# Side-chain swaps in a minibinder against single-stranded DNA-binding protein

Target, single-stranded DNA-binding protein: MARSINQVILLGRLTRDPEQRTTPSGRTVVSFSIAVDRAGQDDQADFFDVTAWEKLGELVMQYLSKGRRVLVQGRLRQDSWDDKETGKRRSRIEVTATDVTFLDAPSGDSANTTASRNTNTKQAETVADIDDKPIDLSEIPF

Starting minibinder, 65 residues: SSLREIRELMRDARGQMRDIEHIIRDLERLRRERGNDPNERLALRKVRRDYRNKQRLLRRLQAAQ

The two are predicted to dock like this:
């Protein structure tokens, strides 16, 4: 496989408070679970386990709690092991977050407000202006 | 072989764009209900950027077929 895509974008709500741990190597790791509604299926949700490392994890602990809305961008990771009792191969899928947007954080006070920090330089705002424009979803070529 | 890999990547990209479309519609609805919240505006900017990046990737894969 010369080329691969591994990207996840999730919009949902936390099912419980996030949990912080420290690995044996001293790295901060934060785990949380989000409920994502299935399109067109009321009362149906999928649940995803998410991991955020280091500074991103610290922000998760600061801004997220049970029921809060979040946009998560990240990658899928599969862990595999052999079950000692049965000898069968087991696996677990989780999301490793690369970016998190806190939708219920107070306005004007948020780790979300980051992109315009170098506004001293101009013309980089041209790219941001493009991202503010609606996408024409009526002409999806697929 | 190589063509099969390109088709698989295109299929993945299309599926991701459909999922992103749903998120965009949800965020646009939320913005209409709650006004011009900066957190929701930022989330929408991030997701639109990802959609455009996927769209660009898909066009490159189509040209490589």

The binder's two helices lay against target strands that presented a hydrophobic patch (Ile9, Leu11, Leu71) and polar side chains (Arg69, Asp99, Thr101). The site also took in the target's N-terminal segment from Arg3 to Gln7, the loop from Leu103 to Asn112, and a tail of acidic and hydrophobic residues from Ile130 to Phe142. All structures and outcomes here were computed, and none came from a binding measurement.

## Trial 1: Glu40Arg

Binder Glu40, on helix 2, formed a salt bridge with target Arg69. Swapping it for arginine gave a poorer predicted binder than the start. The variant could not be placed reliably on the target, but repulsion between the two arginines was a plausible cause.

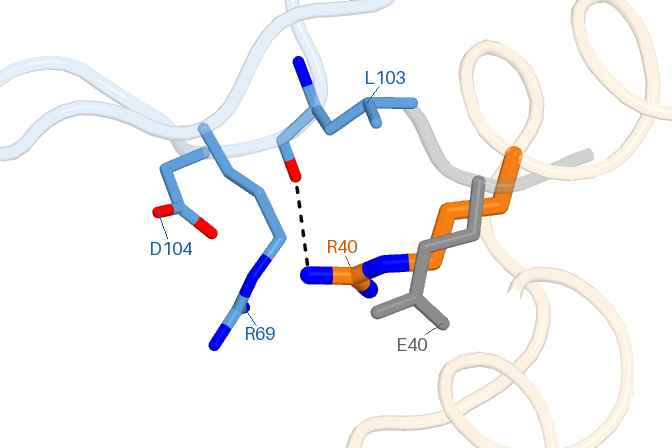
Glu40Arg, with the old side chain in gray, the new one in orange, and target Arg69, Leu103 and Asp104 in blue. These views use one predicted model apiece and draw its polar contacts as dashes; only those that persist from model to model count as bonds in the text.

## Trial 2: Arg25Tyr

Tyrosine replaced Arg25, which rested against target Leu137 from helix 1. Predicted affinity was about the same, and the start remained the running best. Tyr25 touched target Phe142 instead, while binder Arg14 lost its contact with that ring, so the swap apparently just traded contacts with the tail.

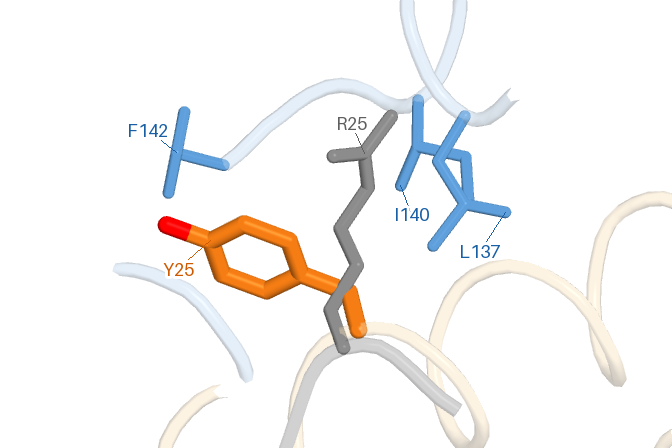
Arg25Tyr with target Leu137, Ile140 and Phe142.

## Trial 3: Asp12Gln

Asp12, on helix 1, had no consistent contact with the target and was changed to glutamine. The variant ranked better and became the running best. Gln12 lay against target Ile5 and hydrogen-bonded to its backbone. Glutamine is one carbon longer than aspartate and can donate hydrogen bonds as well as accept them, which probably let it engage the target's N-terminal segment.

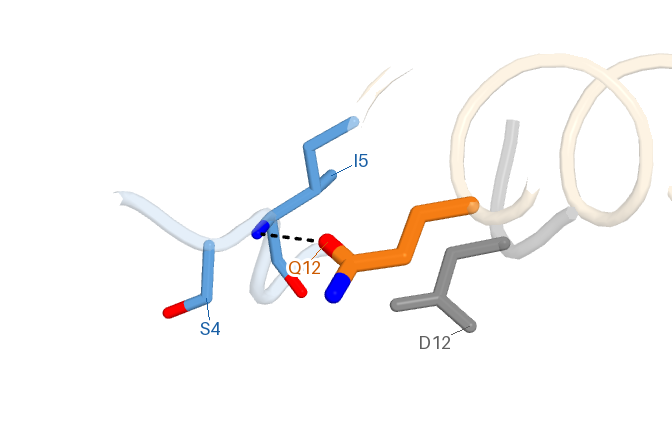
Asp12Gln beside target Ser4 and Ile5.

## Trial 4: Arg41Tyr

On helix 2, Arg41 made a salt bridge with target Asp132. Putting tyrosine there was a predicted loss against the running best. No dependable bound structure emerged, although the likely cost was the positive charge that had complemented the acidic tail.

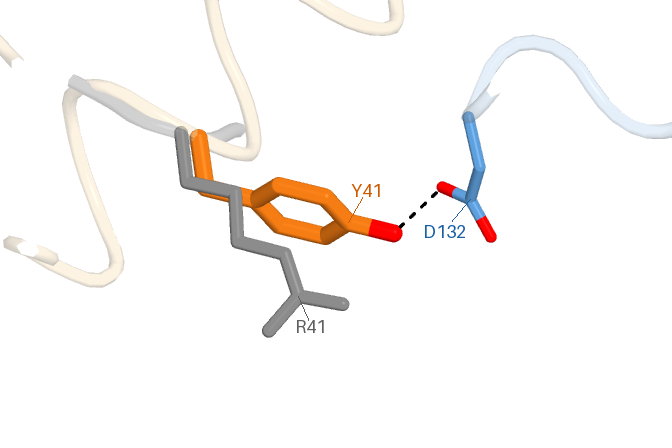
Arg41Tyr with target Asp132.

## Trial 5: Asp26Ile

Isoleucine took the place of Asp26, a helix 1 residue that only grazed target Leu11. The design ranked far worse, and its placement was uncertain. A hydrophobic side chain near a leucine might seem a natural match, and the faint original contact did not explain so large a drop.

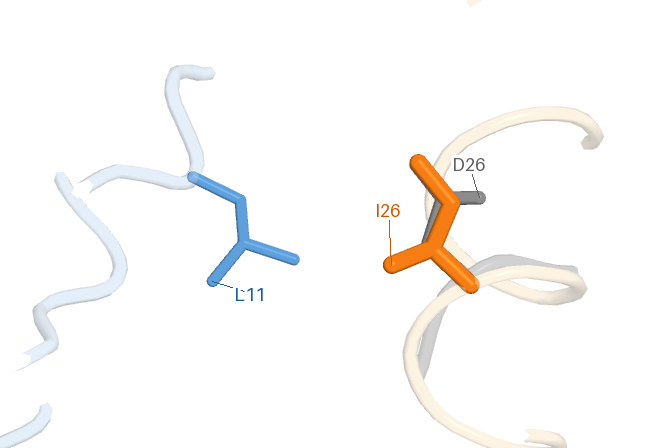
Asp26Ile with target Leu11.

## Trial 6: Glu21Ile

Glu21, which leaned on target Leu137 from helix 1, was swapped for isoleucine. Predicted affinity was lower. Ile21 touched target Leu137, Ile140 and Phe142, and contacts changed elsewhere too. Among them, binder Leu27 and Leu30 picked up target Leu103 and Arg69, respectively, while binder Gln16 lost its hydrogen bond to the backbone of target Gln7 and binder Ile24 left target Leu137. Those losses may have outweighed the added hydrophobic packing.

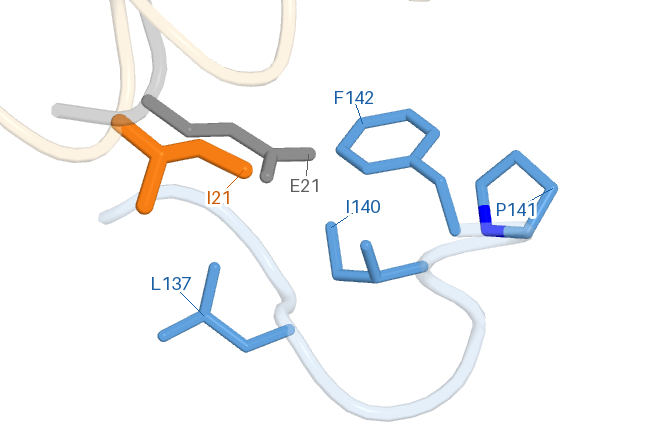
Glu21Ile among target Leu137, Ile140, Pro141 and Phe142.

## Trial 7: Ala43Leu

Ala43, on helix 2, lightly brushed target Leu71, Thr101 and Leu103. With leucine in its place, the design was a far poorer predicted binder and had no trustworthy bound arrangement. The alanine methyl probably faced a tight space, where a larger side chain would push the helix off the strands.

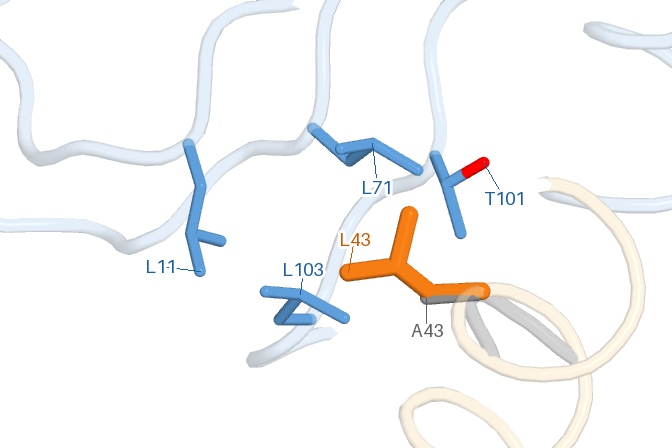
Ala43Leu laid onto the earlier design's pose, with target Leu11, Leu71, Thr101 and Leu103.

## Trial 8: Arg41Glu

This swap reversed the charge of binder Arg41, the salt-bridge partner of target Asp132. The variant ranked worse, and how it would sit on the target was unclear. Glutamate may have repelled the aspartate, but neutral tyrosine had also been a predicted loss, so the missing arginine was the simplest shared explanation.

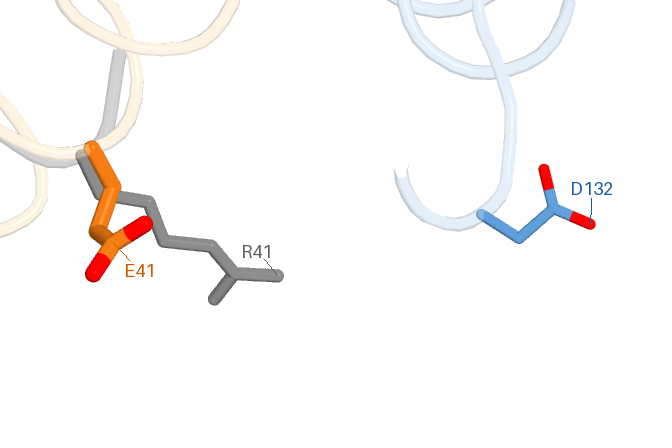
Arg41Glu with target Asp132.

## Trial 9: Arg48Tyr

From helix 2, Arg48 hydrogen-bonded to the backbone of target Asp132 and lay along Lys133, Pro134 and Ile135 of the tail. Tyrosine here was predicted to be damaging. The binder shifted, with Tyr48 meeting target Ile135, Leu137 and Ile140 and hydrogen-bonding to the backbone of Asp136. Binder Leu27 and Leu42 gained contacts, but Gln16, Glu21 and Ile23 lost theirs with target Gln7, Leu137 and Leu11, respectively. Accommodating the ring may have loosened helix 1.

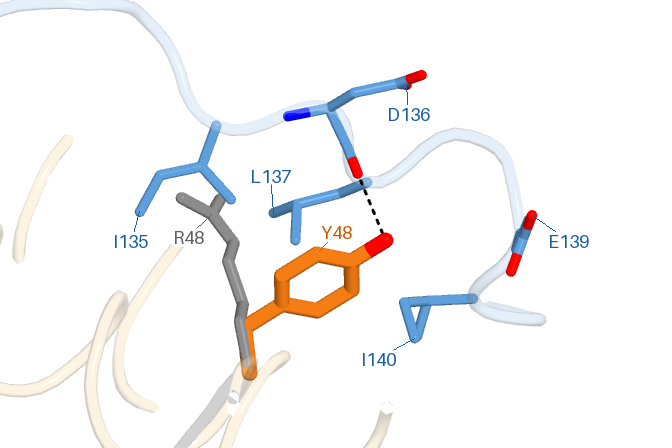
Arg48Tyr, with the old binder laid onto the new pose, beside target Ile135, Asp136, Leu137 and Ile140.

## Trial 10: Leu9Trp

Tryptophan was tried in place of Leu9, which nestled against target Arg3, Ser4 and Ile5 from helix 1. Predicted affinity was far lower, and the modelled complex was unreliable. The broad, rigid indole was probably too bulky for a spot that leucine fitted.

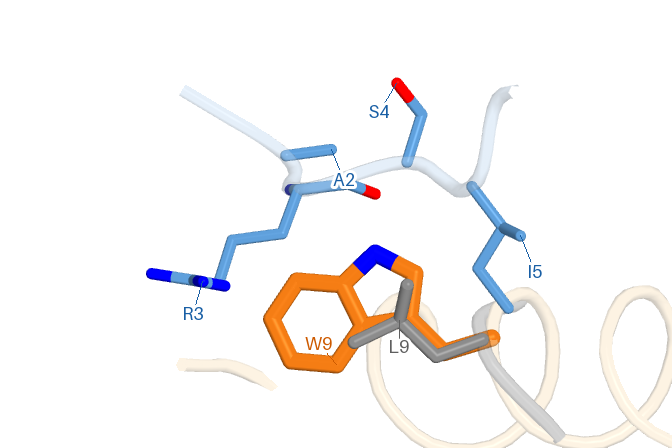
Leu9Trp laid onto the earlier design's pose, with target Ala2, Arg3, Ser4 and Ile5.

## Trial 11: Ala43Thr

Binder Ala43, just within reach of target Leu71, Thr101 and Leu103, was changed to threonine. The result was a large predicted loss, with no well-defined binding mode. Threonine and leucine differ in polarity but are both larger than alanine, which pointed to lack of room as the common cause. Threonine's weaker preference for helices may have added to it.

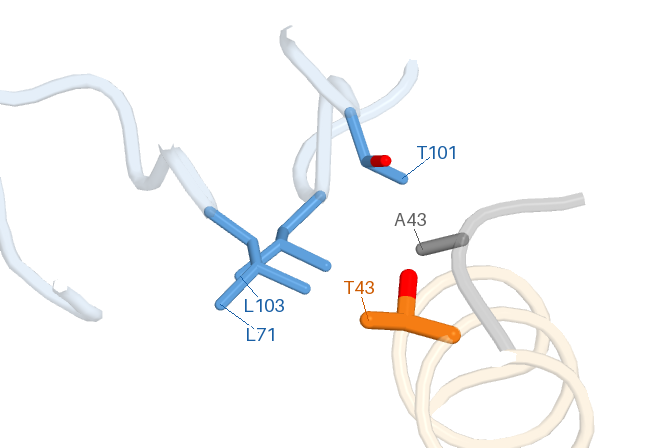
Ala43Thr with target Leu71, Thr101 and Leu103.

## Trial 12: Gln62Glu

Near the end of helix 2, Gln62 touched target Phe142. A swap to glutamate was predicted to be tolerated, ranking about level with the running best, and was not kept. Glu62 had no lasting target contact, suggesting that the glutamine's contact had contributed little.

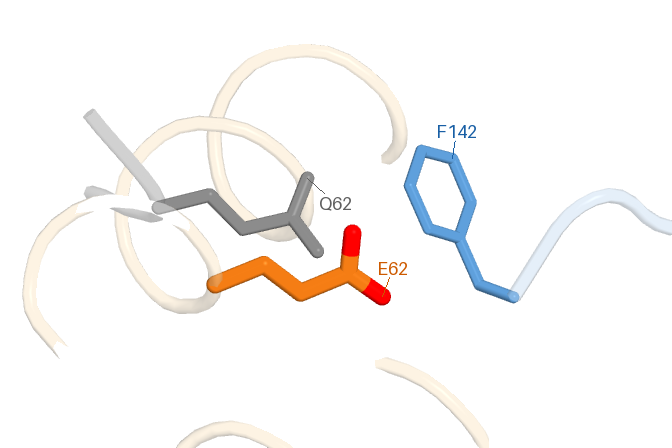
Gln62Glu with target Phe142.

## Trial 13: Glu40Val

Valine replaced binder Glu40, which was paired with target Arg69. The design was a far better predicted binder and became the running best, now carrying Gln12 and Val40. The salt bridge was gone, and Val40 only skimmed target Leu103. Elsewhere, binder Glu5 gained a salt bridge with target Arg3, and binder Ile24 lost contact with target Leu137.

These changes did not account well for the size of the gain. One reading, consistent with the arginine result, was that a long, charged side chain of either sign was costly to accommodate and partly strip of water here, whereas a compact nonpolar one was not.

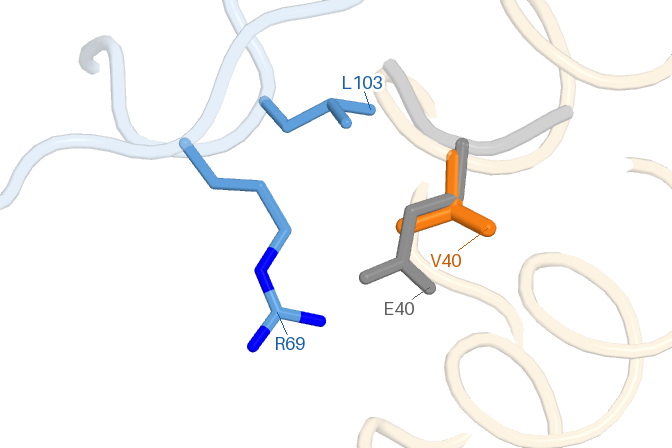
Glu40Val with target Arg69 and Leu103.

## Trial 14: Asn36Asp

Asn36, in the loop between the binder's helices, made no regular contact with the target. Aspartate left predicted affinity essentially unchanged and was not carried forward. Asp36 found no partner either, which probably explained the neutral result, although binder Arg49 gained a salt bridge with target Asp131 and binder His22 lost contact with target Ala39.

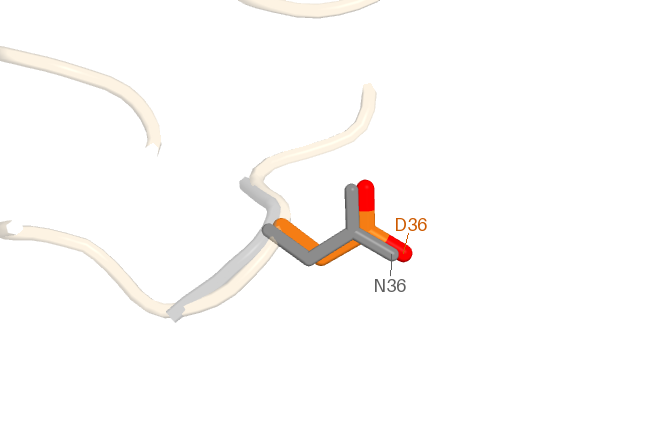
Asn36Asp, with no target residue near enough to be drawn.

## Trial 15: Lys54Tyr

Lys54, on helix 2, hydrogen-bonded to target Gln7. Exchanging it for tyrosine brought a predicted gain, and the swap joined the running best. Tyr54 still hydrogen-bonded to Gln7 and also packed against it and target Ile5. Binder Gln16 gained contact with Ile5 too, while binder His22 and Arg52 lost packing with target Ala39 and Ile130, respectively. Tyrosine likely suited this mixed surface because its ring could cover nonpolar atoms while its hydroxyl remained available for hydrogen bonding.

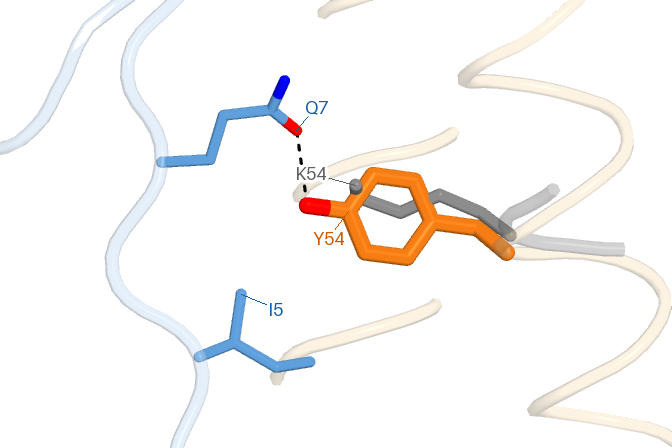
Lys54Tyr beside target Ile5 and Gln7.

## Trial 16: Arg48Val

Binder Arg48, which at this point touched target Ile135 and hydrogen-bonded to the backbone of Asp132, was shortened to valine. The variant ranked about the same, so arginine stayed. The binder shifted, leaving Val48 in only glancing contact with target Ile135, Asp136 and Leu137. Binder Glu21 reached target Pro141, and binder Ile24 reached target Ile140 and Phe142. Both swaps at position 48 had thus moved the binder, but here the new tail contacts may have made up for what was lost.

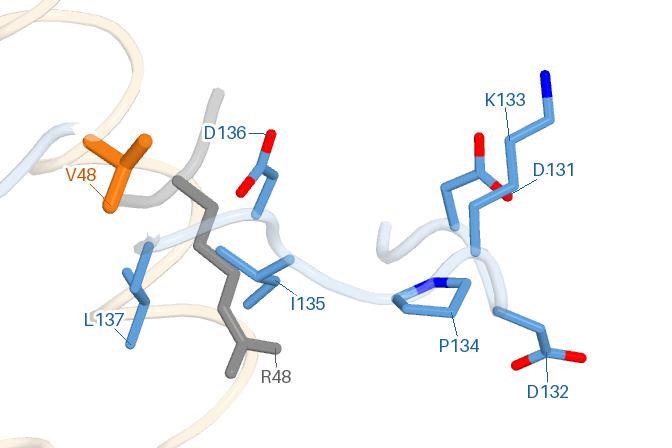
Arg48Val along the target tail from Asp131 to Leu137.

## Asp12Gln, Glu40Val and Lys54Tyr together

The best design overall was the one from trial 15. It carried these three swaps, ranked far better than the start and had a confidently predicted interface.

Final sequence: SSLREIRELMRQARGQMRDIEHIIRDLERLRRERGNDPNVRLALRKVRRDYRNYQRLLRRLQAAQ

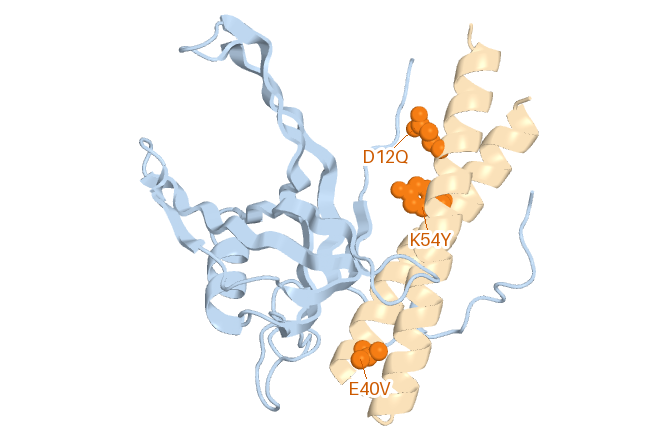
The whole final complex, with the target in pale blue, the binder in pale orange, and the side chains from Asp12Gln, Glu40Val and Lys54Tyr as orange spheres.

## What the predictions favored

At the target's N-terminal segment, the predictions favored neutral side chains that combined packing with a hydrogen bond: binder Gln12 on target Ile5, and binder Tyr54 on Ile5 and Gln7. Nearby, position 9 strongly preferred leucine to tryptophan.

Over the strands, binder Ile20, Ile23, Leu27 and Val47 covered target Ile9, Leu11 and Leu71, with binder Lys46 and Asp50 supplying polar contacts, though none of these was varied. Position 43 was best left as small as alanine, and position 40 did best with compact, uncharged valine, even at the price of a salt bridge.

Along the tail, binder Arg41, Arg45 and Arg52 paired with target Asp131 and Asp132, and both replacements of Arg41 lowered predicted affinity. Position 48 accepted arginine or valine more readily than tyrosine.

The predictions argued against added bulk at 9 and 43, charge at 40, and loss of the arginine at 41. They also disfavored isoleucine in place of Glu21 or Asp26, even though hydrophobic target residues lay next to both.